# Side-chain substitutions in a nanobody designed against the S23 ribosomal protein

The target was the S23 ribosomal protein from Cyanophyceae.

Target sequence: MSQFLTRKQRYIIDQLPIRLGGIAANLARVNSFGKNPKNSKLVASLLRESAWFIEWSAPDTSLEFALELVEIQRQIVRWLADWSRIWNDELEREIVLAKSQNWSESLLIRSGLLEP

Starting nanobody, numbered sequentially like the target: QVQLQESGGGLVQAGGSLRLSCAASGRTSSNKSMGWFRQAPGKEREFVATINWSSGSTYYTDSVKGRFTISRDNAKNTVYLQMNSLKPDDTAVYYCAAGLVPFFRGVPAYFYDYWGQGTQVTVSS

In silico complex, binder last:
Amino acid sequence: MSQFLTRKQRYIIDQLPIRLGGIAANLARVNSFGKNPKNSKLVASLLRESAWFIEWSAPDTSLEFALELVEIQRQIVRWLADWSRIWNDELEREIVLAKSQNWSESLLIRSGLLEP
Amino acid sequence: QVQLQESGGGLVQAGGSLRLSCAASGRTSSNKSMGWFRQAPGKEREFVATINWSSGSTYYTDSVKGRFTISRDNAKNTVYLQMNSLKPDDTAVYYCAAGLVPFFRGVPAYFYDYWGQGTQVTVSS
């Protein structure tokens, strides 16, 4: 591959387990880096990228799994639509971090990356 | 938040051995996996080996299986890469990496969150 690729093109080259792992990694980063209140822009960007990766992977998953992914994506979009309020409210910020970590763990299990 | 310091690189003849170390400091409890990547001049950084921090399970890229061994010392927050039967093709800068998620296979470099500055390994014929 000797040409520039869009972010989507680079992402879809990877097989599905790796693509799902990428979502899980970003959501773990939301939990970890989001503990620093100064990381609002970084956390928002990780959430946004996670929503893009979900959009680009869900069609390749089973119907049941795709529905779970879409629910995650919808919650992320709702948070981002009101991001200043969400991030500046300590209780709402903690919910973002906790849900993101739970989603990361669930996606890793479903990805197959935890299997030898 | 996490600092990684590699050591143990150097010049070695083909067929020789070298042991790399990577000491982790800072907020190390968040690390779920640690591993080694390498980068030869003009090439992309490539996966070498990983260890799941809690289980101790390991995974290697095919070109190093049987020759390299990754291990850990929990008390020192340190991972090691024992490299035996070295070949000129193993010449690279070796990077230690730590990630926030566990896995049992090779994954792209962007899965890792913390990186050392690298240590040069040169294998002469």

Every structure and binding effect described here was predicted by computation, not measured.

## 1. R105D

R105D was tested, and predicted affinity for the target worsened greatly. Arg105, in the nanobody's CDR3 loop, had rested against target Leu113, whereas aspartate only grazed it. The long hydrocarbon stem of arginine can cover a leucine, but aspartate holds its charge close to the backbone and probably suited this nonpolar spot poorly. A new hydrogen bond from binder Tyr110 to target Asp14 did not compensate, and the starting design remained the current lead.

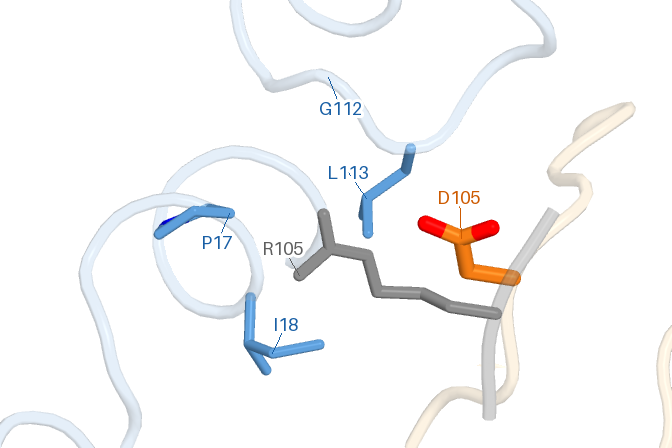
R105D near target Ile18, Gly112 and Leu113, with the old side chain gray, the new one orange and target residues blue. In every panel, a dashed line is a polar contact in that particular model; a bond that most other predictions lack is treated as absent in the text.

## 2. R105V

The predicted binding outcome for R105V, relative to the current lead, was a loss. Valine kept the contact with target Leu113, but nearby binder Val107 lost its contact with target Ile18. Because valine branches next to the backbone, it may have disturbed the shape of the loop. The substitution was dropped.

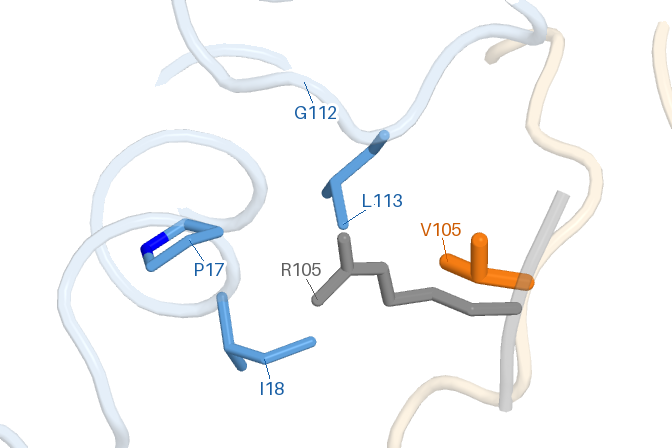
R105V beside target Pro17, Ile18, Gly112 and Leu113.

## 3. F111I

With F111I, modelled binding came out weaker than for the current lead. The ring of Phe111, in CDR3, had lain over target Ile18, Gly21 and Gly22, where the glycines leave a helix surface open to a flat group. Isoleucine touched target Ala25 instead, although its backbone still hydrogen-bonded to target Arg29. Binder Leu100 also parted from target Ser32. Hydrophobicity alone apparently could not replace the ring, and Phe111 was kept.

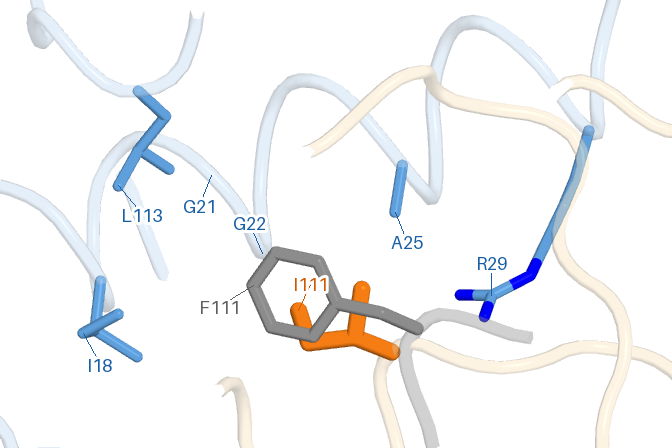
F111I among target Ile18, Gly21, Gly22, Ala25 and Arg29.

## 4. V101Y

V101Y was evaluated, and predicted affinity fell sharply. Val101, in CDR3, had touched target Ala25. Tyrosine reached target Ala24, Ala25, Ala28 and Leu108 and formed hydrogen bonds to Ser104 and the Ala24 backbone, but binder Pro102 lost its contact with target Leu108. The larger side chain may have gained its contacts by displacing the loop, so valine stayed.

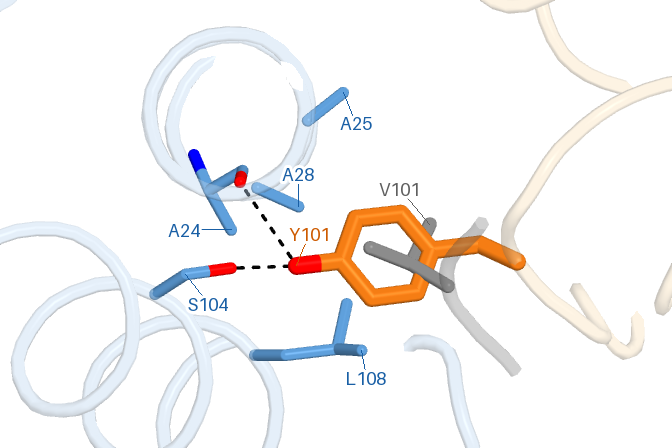
V101Y with target Ala24, Ala25, Ala28, Ser104 and Leu108.

## 5. V101R

For V101R, the computed outcome against the current lead was a large loss. The variant could not be placed reliably on the target, so no new contacts could be assigned. Valine had fitted against the small, nonpolar target Ala25, and the results with tyrosine and arginine together suggested little room for a large side chain. Valine was again retained.

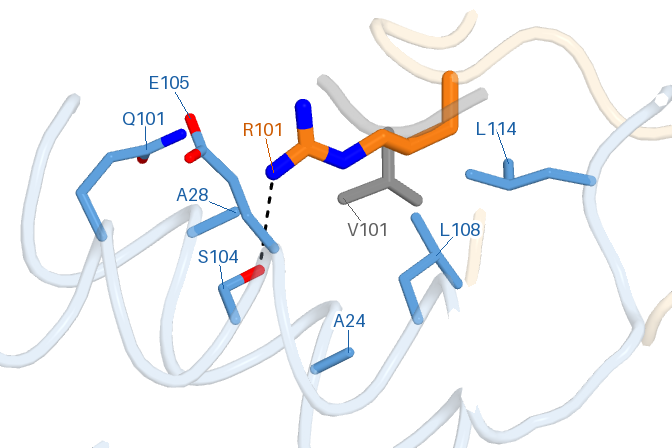
V101R near target Ala24, Ala28, Ser104, Glu105 and Leu108.

## 6. D113W

With D113W, binding was predicted to be much weaker than for the current lead. Asp113, in the binder's CDR3, had lain against target Arg29 and formed a salt bridge with it. Tryptophan removed the negative charge and added considerable bulk, either of which could have been costly. The model gave no dependable arrangement of the complex, and Asp113 was kept.

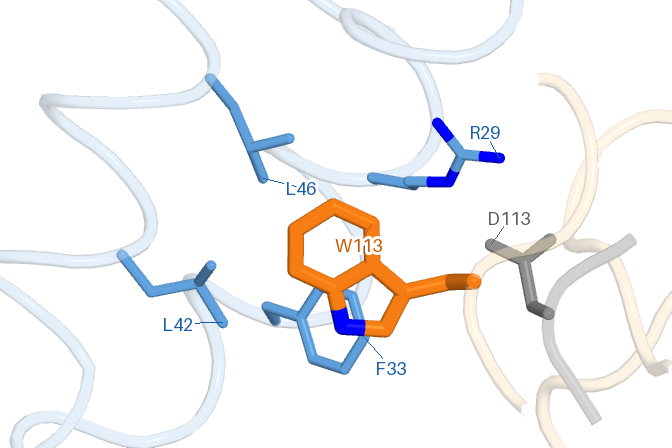
D113W near target Arg29, Phe33, Leu42 and Leu46.

## 7. F103Y, R105P and D113G

F103Y, R105P and D113G were tested together, and predicted affinity worsened markedly. The nanobody adopted a different pose. Binder Phe103 and Arg105 had both touched target Leu113, but Tyr103 had no stable contact and the Pro105 backbone hydrogen-bonded to target Ser32. Binder Gly113, lacking the salt bridge to target Arg29, merely brushed target Leu114. No single CDR3 substitution could be blamed, and all were discarded.

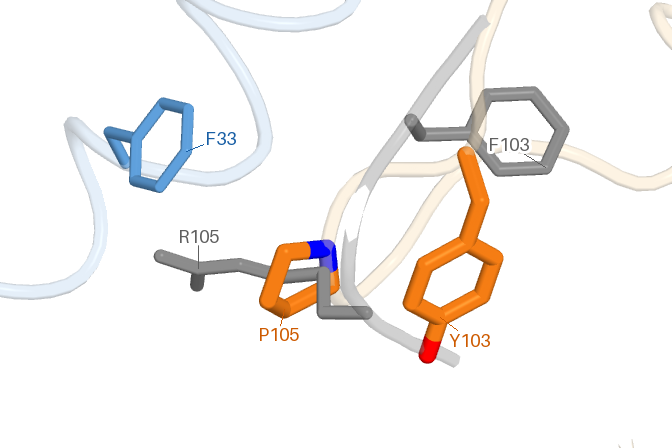
R105P and F103Y near target Phe33, with the old binder laid onto the new pose.

## 8. F111W

The modelled binding outcome for F111W was a large loss relative to the current lead. Tryptophan preserved the contacts of Phe111 with target Ile18, Gly21, Gly22 and Arg29, and also reached target Leu113. However, binder Val107 came away from target Ile18, suggesting that the larger ring crowded the loop. The site seemed to favor a ring of phenylalanine's size, and Phe111 remained.

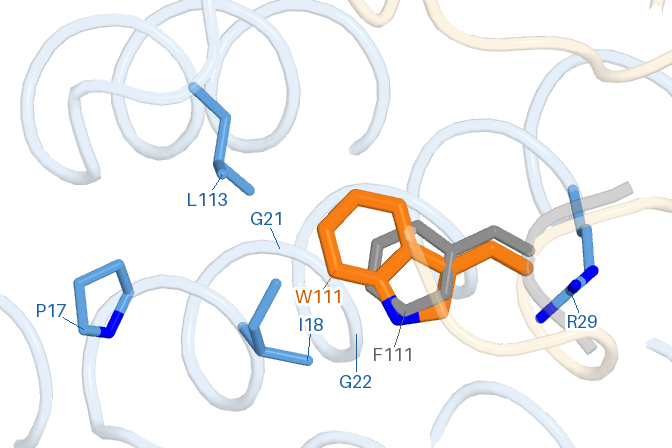
F111W among target Ile18, Gly21, Gly22, Arg29 and Leu113.

## 9. Y110N, F111Y and Y114H

With Y110N, F111Y and Y114H, computed binding came out far weaker than for the current lead. In the binder's CDR3, the Tyr110 backbone had bonded to target Arg29, Phe111 had covered the glycine patch, and Tyr114 had skimmed target Phe33. The variant's position on the target was too uncertain to show what replaced these contacts or which substitution mattered. None was adopted.

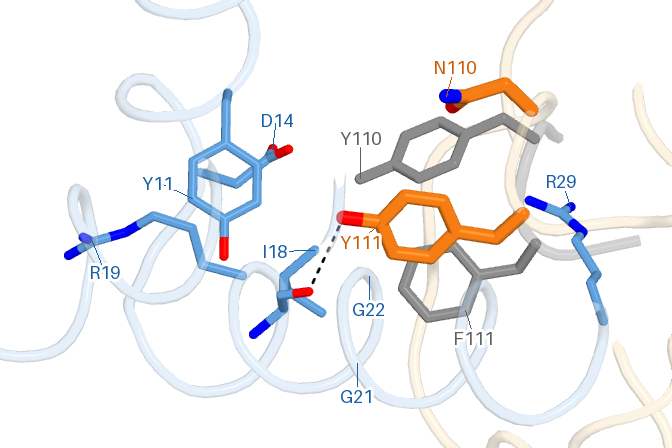
F111Y and Y110N near target Asp14, Ile18, Gly21, Gly22 and Arg29.

## 10. F104L

F104L was evaluated, and predicted affinity was essentially maintained. Like Phe104, leucine at this CDR3 position formed a backbone-to-backbone hydrogen bond with target Leu113 and lay against Leu114, although it touched Pro116 in place of Glu115. Binder Tyr110 gained a hydrogen bond to target Asp14. An aromatic ring seemed unnecessary beside this target loop, but with no clear advantage the current lead was unchanged.

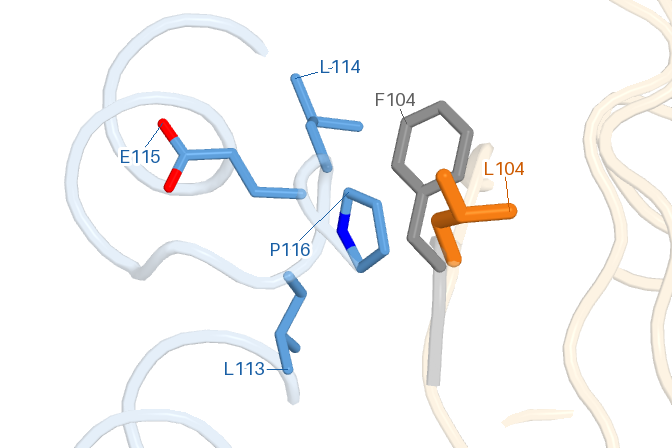
F104L beside target Leu113, Leu114, Glu115 and Pro116.

## 11. S30D

The predicted binding outcome for S30D, compared with the current lead, was a gain. Ser30, in CDR1, had made no lasting contact with the target. Aspartate settled against target Ser32, hydrogen-bonded to it and formed a salt bridge with target Lys35. That lysine had faced the like charge of binder Arg27, so an acidic partner plausibly improved the local electrostatics. The bond from binder Tyr110 to target Asp14 also appeared. This variant became the current lead.

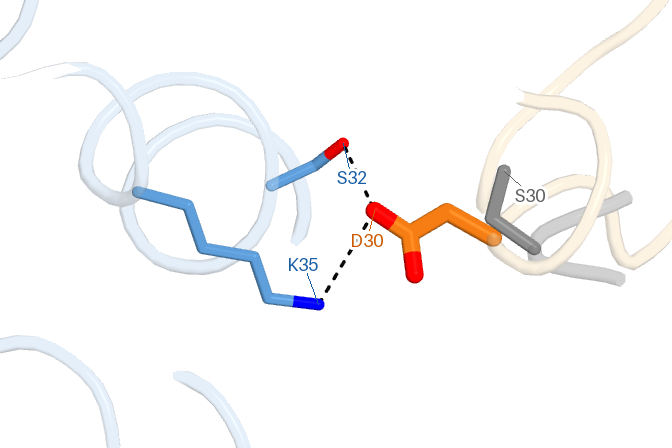
S30D facing target Ser32 and Lys35.

## 12. F104M

With F104M, expected binding was about equal to that of the current lead. Methionine kept the backbone hydrogen bond to target Leu113 and the contacts that Phe104 made in this lead with target Leu114, Glu115 and Pro116. Binder Phe103 additionally reached target Leu108. As with leucine, another sizable nonpolar side chain appeared to serve equally well, and the current lead stood.

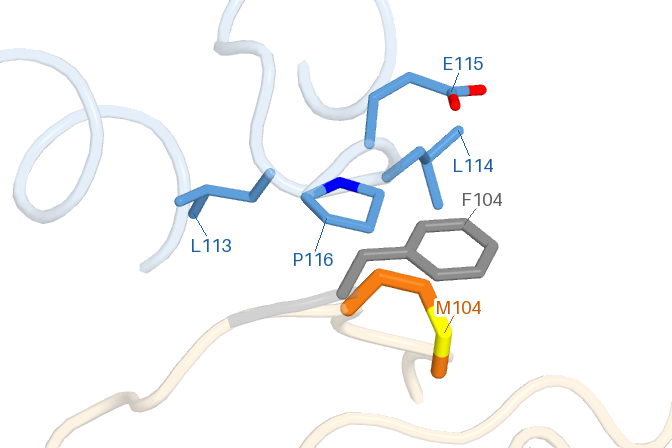
F104M beside target Leu113, Leu114, Glu115 and Pro116.

## 13. R27F, F103L and G106I

R27F, F103L and G106I were tested together, and predicted affinity dropped steeply. In CDR1, Arg27 had leaned against target Lys35, whereas Phe27 found no steady partner, and binder Asp30 lost its contacts with target Ser32 and Lys35. In CDR3, positions 103 and 106 only grazed target Leu113 and Ile18, respectively, both before and after. Disruption of CDR1 was a plausible cause, though no substitution was isolated. The set was rejected.

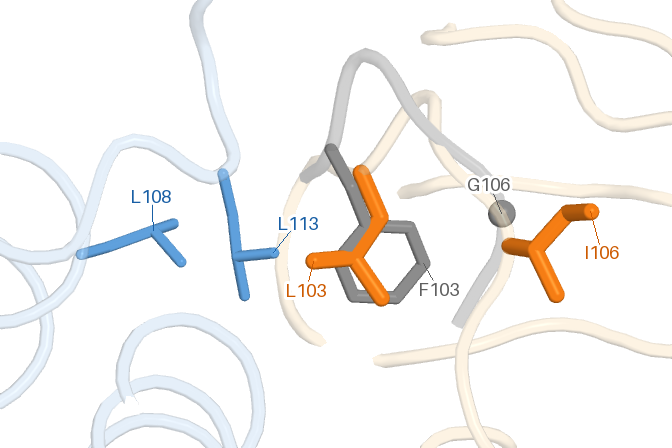
F103L and G106I near target Leu108 and Leu113.

## 14. L100M, R105D and F111Y

For L100M, R105D and F111Y together, the computed outcome against the current lead was a heavy loss. Binder Leu100 had nestled among target Ala28, Arg29, Ser32 and Phe33, Arg105 had touched target Leu113 and bonded to the Gly112 backbone, and Phe111 had covered the glycine patch. No trustworthy pose emerged for the variant, which was dropped. R105D had been damaging alone in the starting design, so the result said little about the other substitutions.

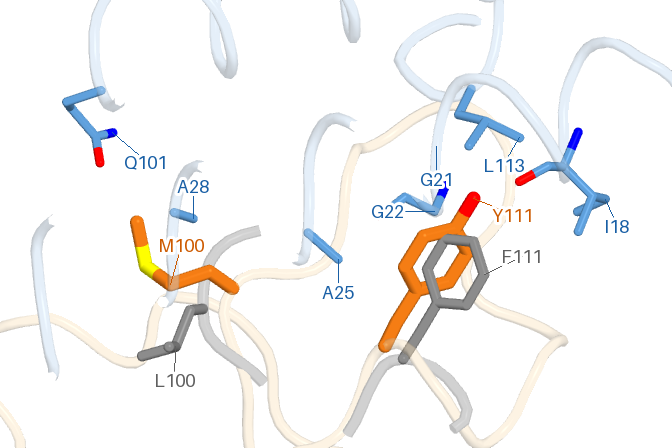
F111Y and L100M near target Ile18, Gly21, Gly22, Ala25 and Ala28, with the variant laid onto the earlier design's pose.

## 15. F103V, P108V and F111T

With F103V, P108V and F111T, predicted binding came out much weaker than for the current lead. Binder Val103 sat more closely against target Leu113 than phenylalanine had, and Val108 preserved proline's contact with target Ile18. Thr111, however, only skimmed target Gly21, Ala25 and Arg29. Binder Tyr110 shifted onto target Gly22 and Phe53 and lost its bond to Asp14, among other rearrangements. Removal of the Phe111 ring may have contributed, consistent with F111I. None of the substitutions was kept.

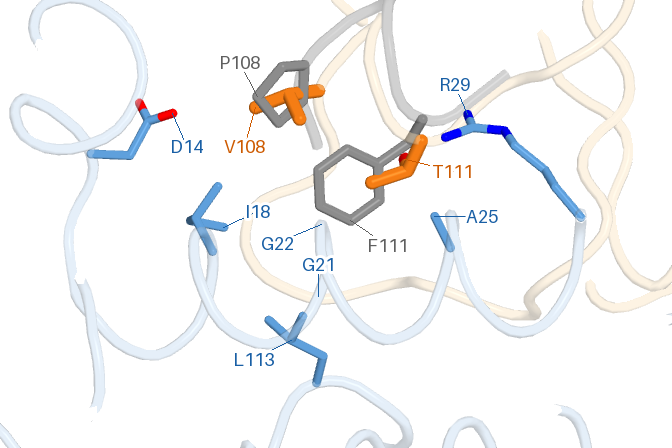
F111T and P108V near target Asp14, Ile18, Gly21, Gly22 and Arg29.

## 16. D30G

D30G was evaluated, and modelled affinity worsened. Glycine gave up the hydrogen bond to target Ser32 and the salt bridge to Lys35, and made no persistent contact of its own. Together with S30D, this supported the inference that the carboxylate was useful here. Asp30 was retained.

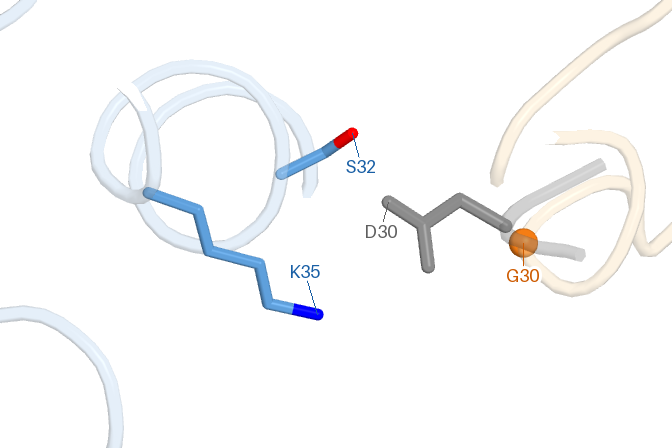
D30G opposite target Ser32 and Lys35.

## 17. G99A, F104M and Y110R

The predicted binding outcome for G99A, F104M and Y110R, relative to the current lead, was a gain. At binder position 110, arginine replaced tyrosine's hydrogen bond to target Asp14 with a salt bridge and kept the backbone bond to target Arg29. Met104 stayed on target Leu113, Leu114 and Pro116 but left Glu115, while position 99 still made no stable contact. Binder Phe103 gained target Gly21 and Leu108, and Val101 left target Ala25.

Since F104M alone had been neutral, the new charge pair was an attractive explanation, but an effect of Ala99 on CDR3 shape could not be excluded. All three substitutions passed into the new current lead.

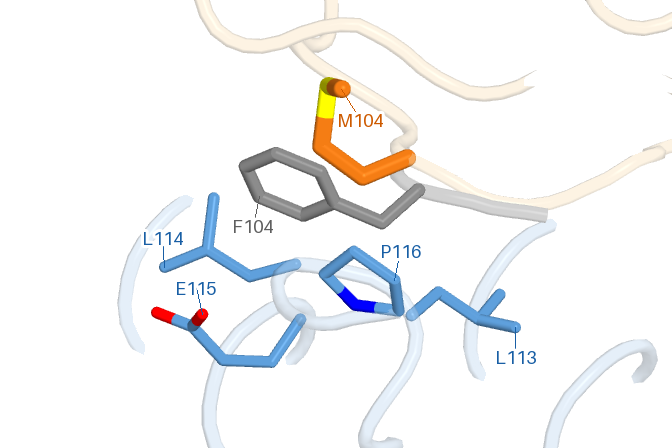
F104M beside target Leu113, Leu114, Glu115 and Pro116.

## 18. R105A

With R105A, computed binding came out stronger than for the current lead. Arg105 had hydrogen-bonded to the backbone of target Gly112 and touched Leu113 and Pro116, whereas alanine kept only the Leu113 contact. The contacts therefore did not explain the gain. A methyl group may have covered the leucine without aspartate's charge, valine's branching or arginine's flexibility, although aspartate and valine were tried in earlier backgrounds. The substitution was carried forward.

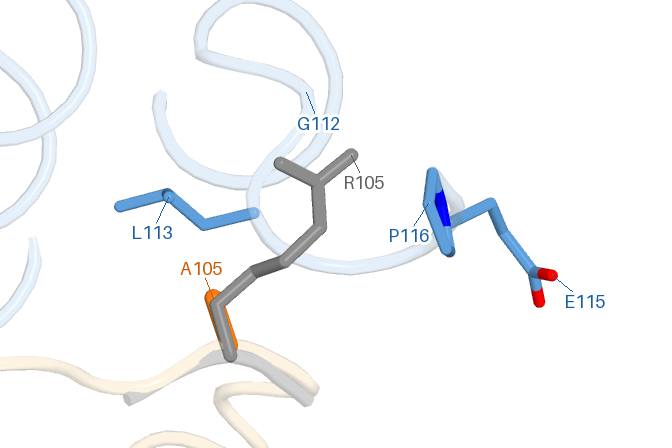
R105A near target Gly112, Leu113, Glu115 and Pro116.

## The resulting design

The best design carried S30D, G99A, F104M, R105A and Y110R. It was predicted to bind far better than the starting nanobody, and its interface was modelled with confidence.

Final sequence: QVQLQESGGGLVQAGGSLRLSCAASGRTSDNKSMGWFRQAPGKEREFVATINWSSGSTYYTDSVKGRFTISRDNAKNTVYLQMNSLKPDDTAVYYCAAALVPFMAGVPARFYDYWGQGTQVTVSS

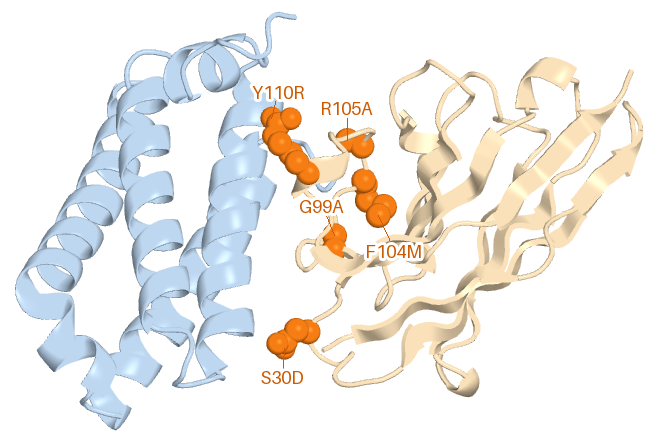
The whole final complex, with the target pale blue, the binder pale orange and side chains that differ from the start as orange spheres.

## What the predictions favored for this target

The predictions favored a largely nonpolar CDR3 spread over the target's helices and the loop around its Leu113. Binder Phe111 suited the patch at target Ile18, Gly21 and Gly22 better than isoleucine or tryptophan did. Binder Leu100 lay against target Ala28, Arg29, Ser32 and Phe33, while Val101, Pro102 and Phe103 met target Leu108, and Val107 and Pro108 met target Ile18. Position 101 did best with compact valine and position 105 with alanine. Position 104, whose backbone bonded to target Leu113, accepted phenylalanine, leucine or methionine.

Around this core, the models favored complementary charges: binder Asp30 for target Lys35, binder Asp113 for target Arg29 and, less certainly because it was never tested alone, binder Arg110 for target Asp14. They argued against bulky side chains at binder position 101, aspartate or valine at 105, and replacing Asp30, Phe111 or Asp113. Extra contacts were a poor guide when the larger side chain that made them also displaced its neighbors.